# Sequence swaps in a minibinder against endoribonuclease YbeY

The target is endoribonuclease YbeY from Thermanaerovibrio.

Target sequence: MSISGSVPPLFEDLKETLEGAWERFLREHRSLIPHQVEGVEVSLSFVEPEAMREVNLKYRQVDSSTDVLSFPLWEEDGRFSPPVGWRWLPLGDVLVCVQDVEPLGEGDRARGVLLVIHHGFLHLLGFDHGDEEQRREMWLLQDELMGFTV

Starting binder sequence: MKSREEIVKELLKEFAEEAKELAKEYGEDESFAEEFAKRVRKSSAFKKLKKNGSPSDIIVFFLRHLPRFERMLRRQR

This is the structural model for those sequences.
Amino acid sequence: MSISGSVPPLFEDLKETLEGAWERFLREHRSLIPHQVEGVEVSLSFVEPEAMREVNLKYRQVDSSTDVLSFPLWEEDGRFSPPVGWRWLPLGDVLVCVQDVEPLGEGDRARGVLLVIHHGFLHLLGFDHGDEEQRREMWLLQDELMGFTV
Amino acid sequence: MKSREEIVKELLKEFAEEAKELAKEYGEDESFAEEFAKRVRKSSAFKKLKKNGSPSDIIVFFLRHLPRFERMLRRQR
């Protein structure tokens, strides 16, 4: 499990924490990825509100900033469809704008950042929240990931 | 003067050629590069940029994907 991309110094320990949680998650959900895959990569980037606004406009036609955007590499018709035979599998990009993240609980923005990043990770694997069943599934998986985060 | 469509077509060709050169450099079959380039072209993100983005947006998009492909090739060894 590898995270690439630029992470601010305040969040430097975040990469190691996320790699641990995601590695455990994929190990417990091994059927989500092809059996030949020995490792995955996620590109994680923190961006300012103006940069996030520009990206959101270009890719979603929404002229505003947002807390997280995901760009899955292996999405086909809303499904996770990675290539077969690759031992190392890049999953895509997660972009985070901390300024737009809602704090959790007692104003805990750091936990809010973790939650939106896990949300973005699940999107790279083809999970979505288009209906109530999908929203509940995604919420349960996000909760599981938060439980792995130490 | 080149049309937008001709510029995009040329950028796609250059991206595919650079991916093939990377595969050769790492001793992998060109089919890895062909599959990667195909999947990038089919992505929702590229389809949005092809429809609505500038040639510069497409160049930046490809420049992001080539290092990713190189990291993948390095890990296949």

All structures are computed, and the effect of each swap is inferred from how favorably a prediction rates the interface, not from measurement.

## 1. Leu49Ile and Arg68Asn

Swapping Leu49Ile in binder helix 3 and Arg68Asn in helix 4 has a strongly negative predicted effect. In the parent sequence, Leu49 rests on target Tyr59, while Arg68 lies against target Leu73 and Pro90 and forms a salt bridge with Asp93. The variant cannot be placed on the target with confidence. Losing arginine's reach and charge is a plausible cause, but the branched isoleucine may also contribute.

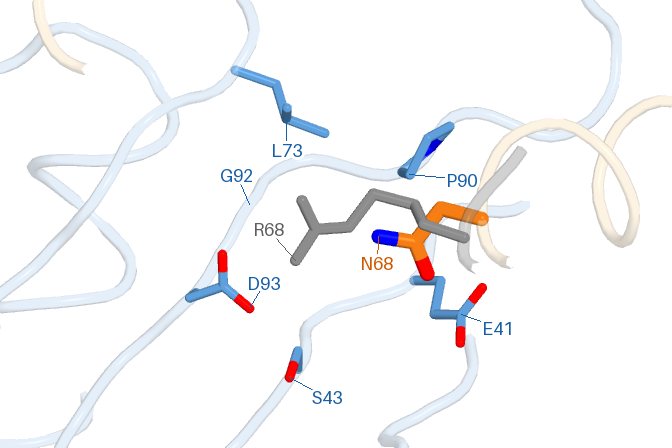
Binder Arg68Asn near target Leu73, Pro90 and Asp93, with the old side chain in gray, the new one in orange and target residues in blue. The close-ups each come from a single predicted structure, whose polar contacts are dashed; the text goes by what most predictions agree on, which may be fewer bonds.

## 2. Phe32Met and Arg64Lys

The design carrying Phe32Met in helix 2 and Arg64Lys in helix 4 scores above the parent sequence. Methionine takes over the packing against target Trp86, and lysine keeps the salt bridge to target Asp93. Both swaps preserve the existing chemistry, so the contacts do not explain the gain or assign it to either one. Both are carried forward.

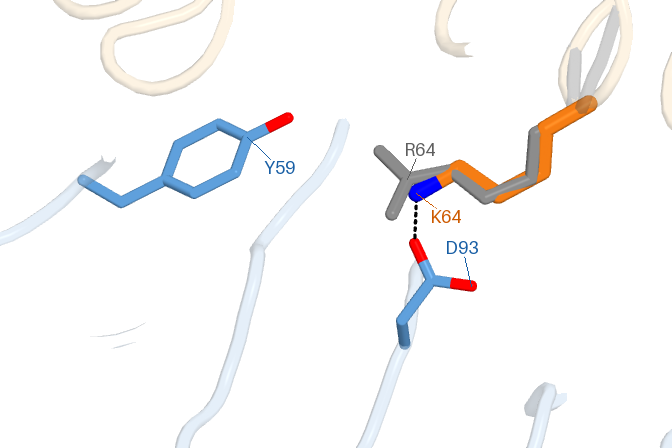
Binder Arg64Lys with target Tyr59 and Asp93.

## 3. Arg39His and Gln76Asp

With Arg39His in helix 2 and Gln76Asp in helix 4, predicted affinity falls sharply. Histidine retains the packing on target Trp74 and the hydrogen bond to the Ser81 backbone. Binder Gln76, however, hydrogen-bonds to the backbone of target Arg87 and Trp88, whereas the shorter aspartate only grazes Arg87. Binder Met72 also leaves target Pro90. New contacts from binder Glu35 to target Pro83 and binder Lys42 to target Glu76 do not compensate. The end of helix 4 appears to loosen, although a cost from histidine cannot be excluded.

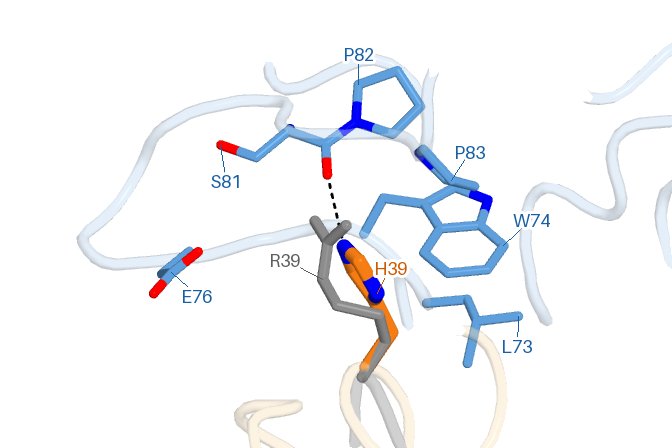
Binder Arg39His among target Trp74, Glu76, Ser81 and Pro83.

## 4. Ser44Ala and Asn52Leu

Two swaps in helix 3, Ser44Ala and Asn52Leu, are together predicted to be neutral. Alanine lacks the hydroxyl of serine and loses the hydrogen bond to target Glu75. Leucine packs against target Gln61, which asparagine only brushed. These changes may cancel, or both may be minor. The parent sequence is retained.

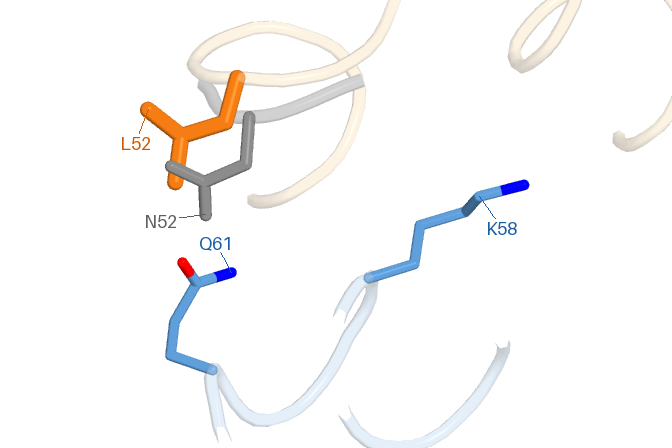
Binder Asn52Leu beside target Lys58 and Gln61.

## 5. Val40Ile and Leu49Met

Predicted affinity holds steady with Val40Ile in helix 2 and Leu49Met in helix 3. Isoleucine, like valine, makes only marginal contact with target Leu73. Methionine keeps the packing on target Tyr59 but gives up that on Lys58. Elsewhere, binder Phe36 meets target Trp74, and binder Asn52 hydrogen-bonds to target Gln61 and the Lys58 backbone. A long hydrophobic side chain seems an adequate substitute at position 49, but neither swap is kept.

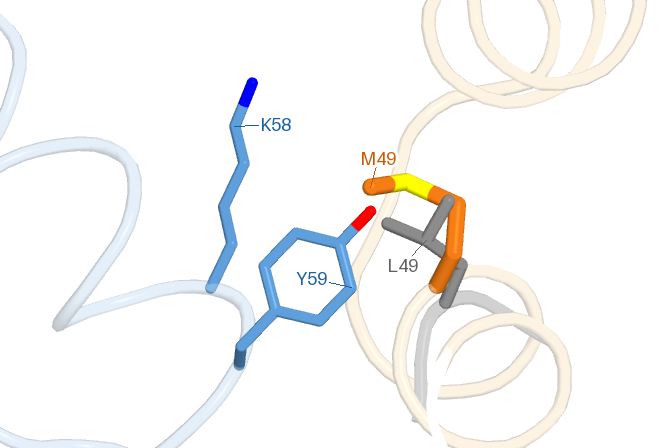
Binder Leu49Met beside target Lys58 and Tyr59.

## 6. Ser43Thr

Ser43Thr, in the binder loop between helices 2 and 3, is predicted to be beneficial. Serine has no stable partner on the target, whereas threonine packs against target Leu73, probably through its extra methyl group. Nearby, binder Arg39 and Lys42 gain salt bridges to target Glu76, and binder Ala45 meets target Phe71. This small addition may seat the whole turn more closely against the target. The design becomes the parent sequence.

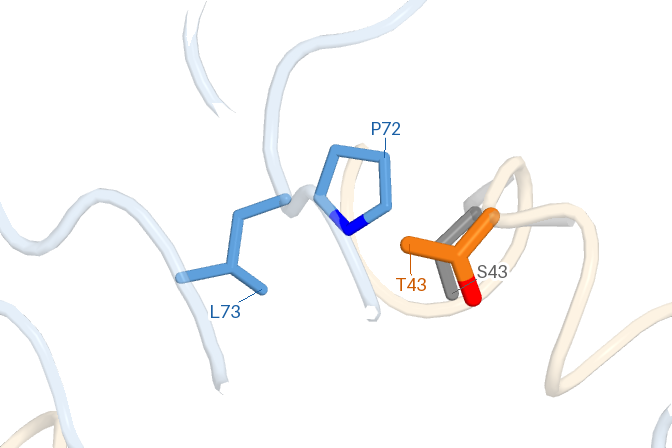
Binder Ser43Thr next to target Pro72 and Leu73.

## 7. Arg77Gln

At the binder's C terminus, Arg77Gln scores level with the parent sequence. Both side chains make only glancing contact with target Arg87. Removing a positive charge near another arginine could relieve repulsion, but this position seems too peripheral for that to matter. Arg77 stays.

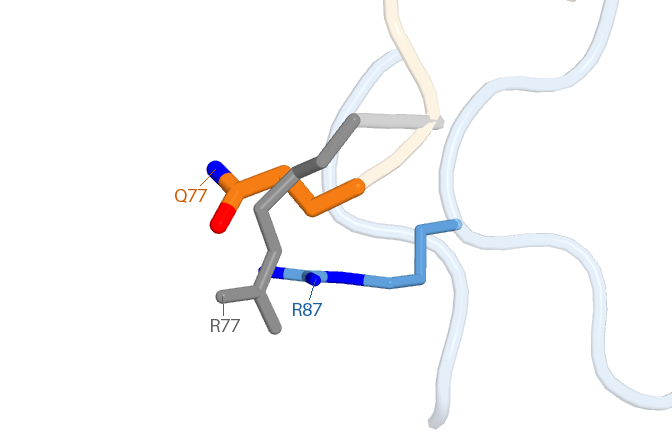
Binder Arg77Gln near target Arg87.

## 8. Leu49Ala

The predicted effect of Leu49Ala in helix 3 is negative. Leucine covers target Lys58 and Tyr59, while alanine scarcely reaches the tyrosine. Two contacts from binder helix 4 also disappear: the packing of Asp57 on target Lys58 and of Phe61 on target Tyr59. Given the tolerance of methionine in design 5, this patch appears to need hydrophobic bulk more than leucine specifically. Leu49 is retained.

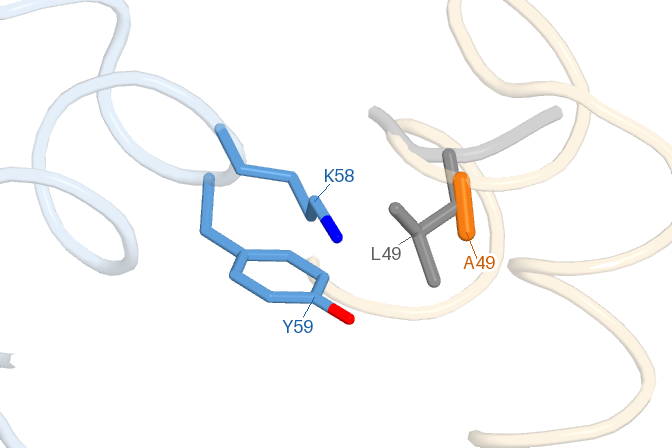
Binder Leu49Ala facing target Lys58 and Tyr59.

## 9. Ser44Lys

Ser44Lys in helix 3 leaves predicted affinity essentially unchanged. Serine is only loosely in touch with target Glu75 in this parent sequence. Lysine packs against it and forms a salt bridge, and binder Lys48 gains a hydrogen bond to target Gln61. Such ion pairs can contribute little when their cost in desolvation and side-chain freedom offsets the attraction, which may be the case here. The swap is not adopted.

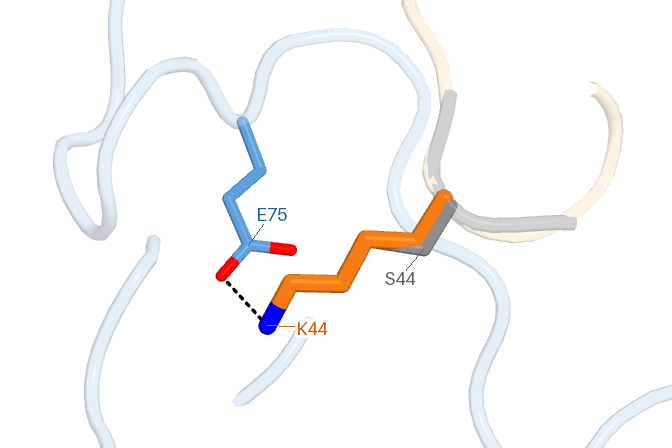
Binder Ser44Lys with target Glu75.

## 10. Phe36Asp

Phe36Asp in helix 2 is predicted to be strongly deleterious. Phenylalanine packs against target Trp86, and with aspartate in its place no reliable binding pose emerges. The swap removes an aromatic surface and introduces a charge into a hydrophobic setting, either of which could disrupt the interface. Phe36 stays.

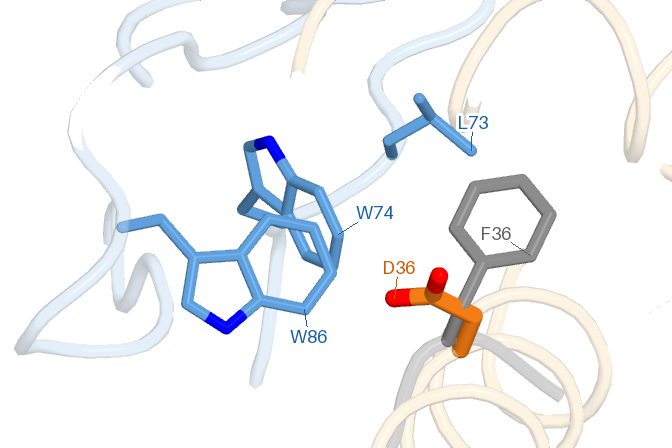
Binder Phe36Asp, laid onto the parent's pose, with target Leu73, Trp74 and Trp86.

## 11. Phe61Leu and Gln76Met

Predicted affinity rises with Phe61Leu and Gln76Met, both in helix 4. Methionine keeps the hydrogen bond from its own backbone to target Arg87 and trades glutamine's side-chain hydrogen bonds for packing on target Arg87 and Trp88. The smaller leucine largely withdraws from target Tyr59. Binder Lys48 gains a hydrogen bond to target Gln61, while binder Arg39 loses its salt bridge to target Glu76 and binder Ala45 leaves target Phe71. Nonpolar contact at position 76 is a plausible source of the gain, but neither swap is tested alone. Both enter the parent sequence.

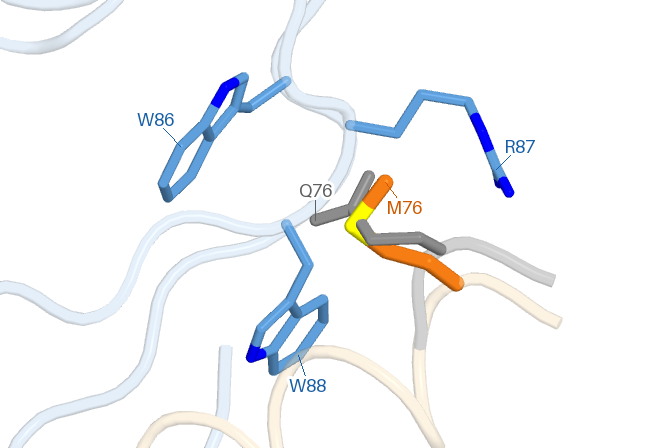
Binder Gln76Met with target Trp86, Arg87 and Trp88.

## 12. Leu63Lys

The predicted effect of Leu63Lys in helix 4 is negligible. Neither side chain makes a persistent contact with the target, which probably explains why so large a chemical change is tolerated. The parent sequence is unchanged.

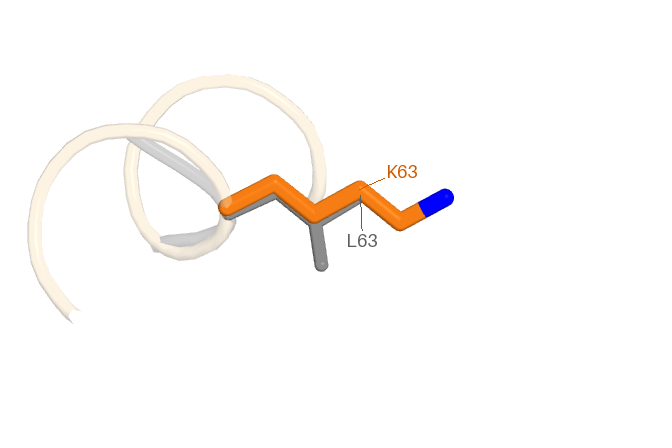
Binder Leu63Lys, with no target residue close enough to be drawn.

## 13. Arg39Gln and Ser44Lys

Combining Arg39Gln in helix 2 with Ser44Lys in helix 3 gives a design that scores far below the parent sequence. Glutamine still packs on target Trp74 but hydrogen-bonds to the backbone of target Leu73 instead of Ser81. Lysine lies against target Glu75 without the hydrogen bonds that serine now makes there. Because Ser44Lys was neutral on an earlier parent, the loss of arginine is the likelier cause, though not an isolated one. Both swaps are dropped.

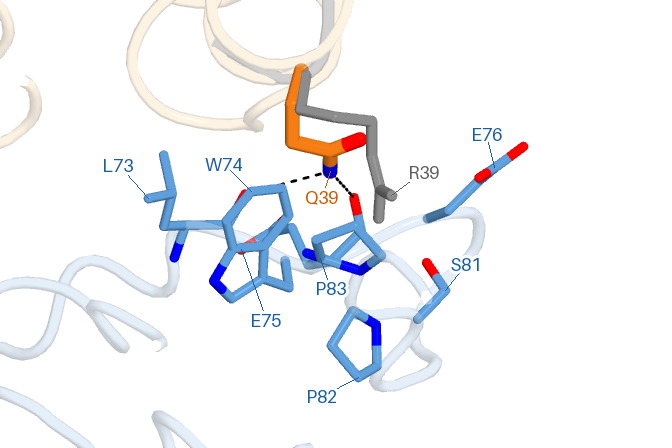
Binder Arg39Gln with target Leu73, Trp74, Glu76 and Ser81.

## 14. Glu35Lys

Glu35Lys in helix 2 causes a large fall in predicted affinity. Glutamate packs against target Trp86, which lysine barely reaches. Binder Arg39 shifts from the target Ser81 backbone toward Leu73 and Glu76. The salt bridge from binder Lys42 to target Glu76 and the backbone hydrogen bond from binder Ser44 to target Glu75 are both lost. Glu35 lies one helical turn from Arg39 and may help orient it, a role that a positive residue could not fill. Glu35 is kept.

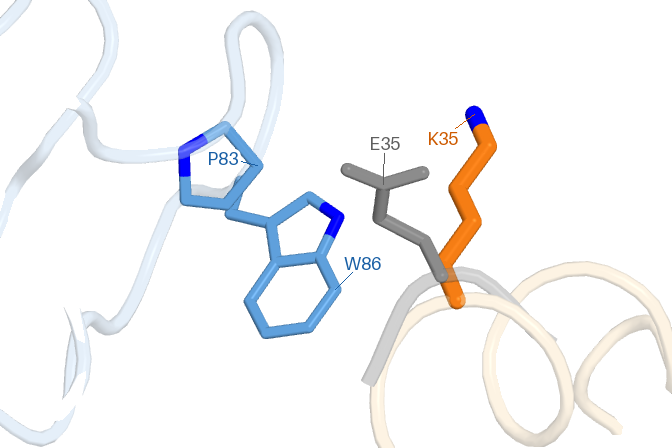
Binder Glu35Lys near target Pro83 and Trp86.

## 15. Phe36Tyr and Arg39Gln

The helix 2 pair Phe36Tyr and Arg39Gln has a strongly negative predicted effect. In the parent sequence these positions engage target Trp86, Trp74 and the Ser81 backbone, but the variant yields no trustworthy pose in which to compare contacts. The added hydroxyl may compound the loss of arginine, although their effects cannot be separated. Neither is carried forward.

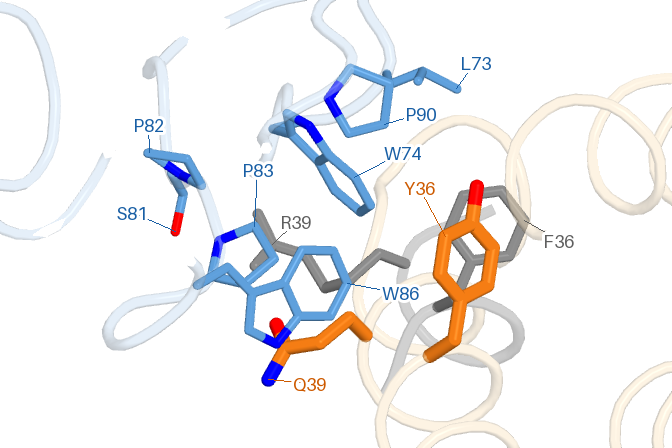
Binder Phe36Tyr and Arg39Gln with target Leu73, Trp74, Ser81 and Trp86.

## 16. Glu30Lys and Arg39Gln

Glu30Lys with Arg39Gln, both in helix 2, is predicted to be highly deleterious. Position 30 has no lasting target contact with either residue. Gln39 again stays on target Trp74 and exchanges the Ser81 backbone for that of Leu73, and binder Lys48 loses its hydrogen bond to target Gln61. Every design containing Arg39Gln scores far below its parent, which suggests that arginine's length or charge matters. The parent sequence stands.

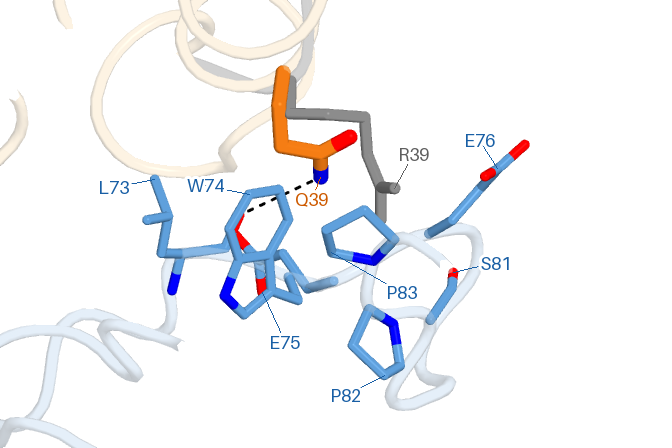
Binder Arg39Gln beside target Leu73, Trp74, Ser81 and Pro83.

## 17. Glu35Ala and Arg75Gln

Predicted affinity falls steeply with Glu35Ala in helix 2 and Arg75Gln in helix 4. Alanine loses most of the contact with target Trp86. Glutamine remains on target Trp88 but lacks arginine's hydrogen bond to target Ser2. Binder Arg39 again abandons target Ser81, turning to Glu76 and the backbone of Leu73 and Glu75, and binder Ser44 loses its backbone hydrogen bond. The resemblance to design 14 suggests that removing glutamate is harmful even without charge reversal, though Arg75Gln may add to the cost. Neither swap is kept.

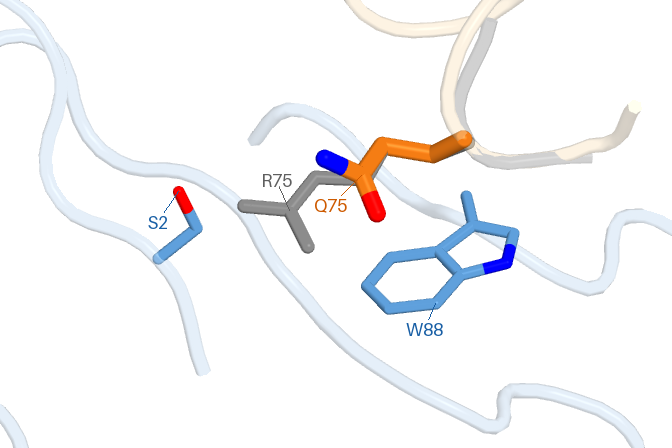
Binder Arg75Gln with target Ser2 and Trp88.

## 18. Glu35Lys and Phe36Tyr

The design with Glu35Lys and Phe36Tyr in helix 2 scores far below the parent sequence. Tyrosine packs on target Leu73 as well as Trp86, but lysine again only skims Trp86. Binder Arg39 gains contacts with target Leu73 and Glu76, and binder Ser44 loses its backbone hydrogen bond to target Glu75. Glu35Lys alone is enough for a large predicted loss, so this shows only that tyrosine does not rescue it. Both swaps are discarded.

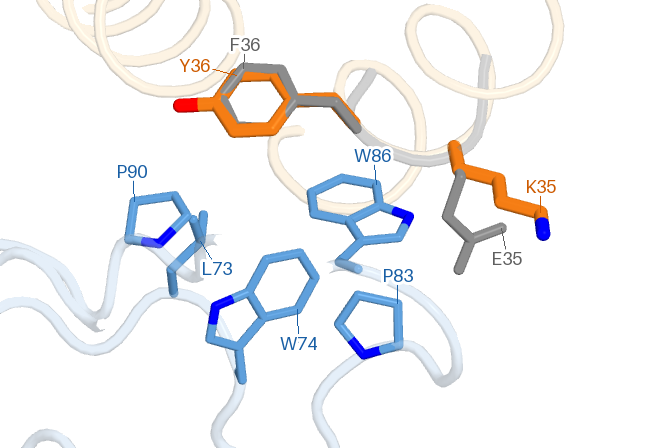
Binder Glu35Lys and Phe36Tyr with target Leu73, Pro83 and Trp86.

## Final design and interface preferences

Design 11 is the best overall. It carries Phe32Met, Ser43Thr, Phe61Leu, Arg64Lys and Gln76Met, scores far above the starting binder and has a confidently predicted interface.

Final binder sequence: MKSREEIVKELLKEFAEEAKELAKEYGEDESMAEEFAKRVRKTSAFKKLKKNGSPSDIIVLFLKHLPRFERMLRRMR

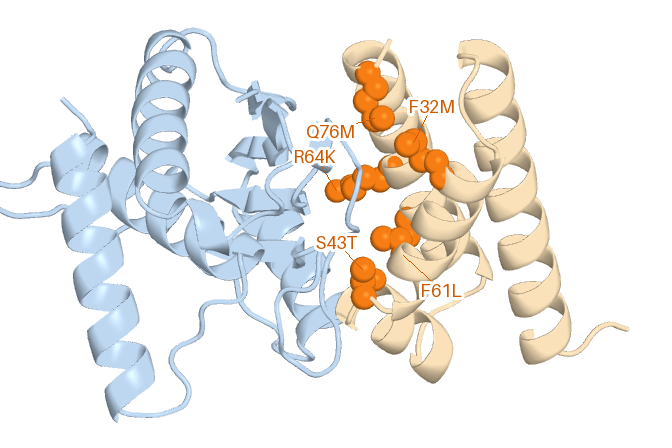
The final complex, with the target in pale blue, the binder in pale orange and side chains that differ from the start as orange spheres.

The predictions favor nonpolar packing along the target's tryptophan-rich surface. Binder Met32 and Phe36 cover Trp86, while binder Met72, Arg75 and Met76 gather around Trp88. They also favor threonine at binder position 43 against target Leu73, and a large hydrophobic residue at position 49 against target Tyr59.

Among charged binder residues, the predictions favor keeping Glu35 against target Trp86 and Arg39 across target Trp74 to the Ser81 backbone. Binder Arg68, paired with target Asp93, also appears worth keeping, though it is never changed alone. Further salt bridges join binder Lys42, Asp57 and Arg71 to target Glu76, Lys58 and Glu41, respectively, but their importance is untested.

Binder positions 44, 63 and 77 appear tolerant, and an added salt bridge does not by itself raise predicted affinity. The predictions most clearly disfavor aspartate at binder position 36, lysine at 35 and alanine at 49. On the evidence of paired swaps, they also argue against replacing Arg39 or placing a short acidic side chain at position 76.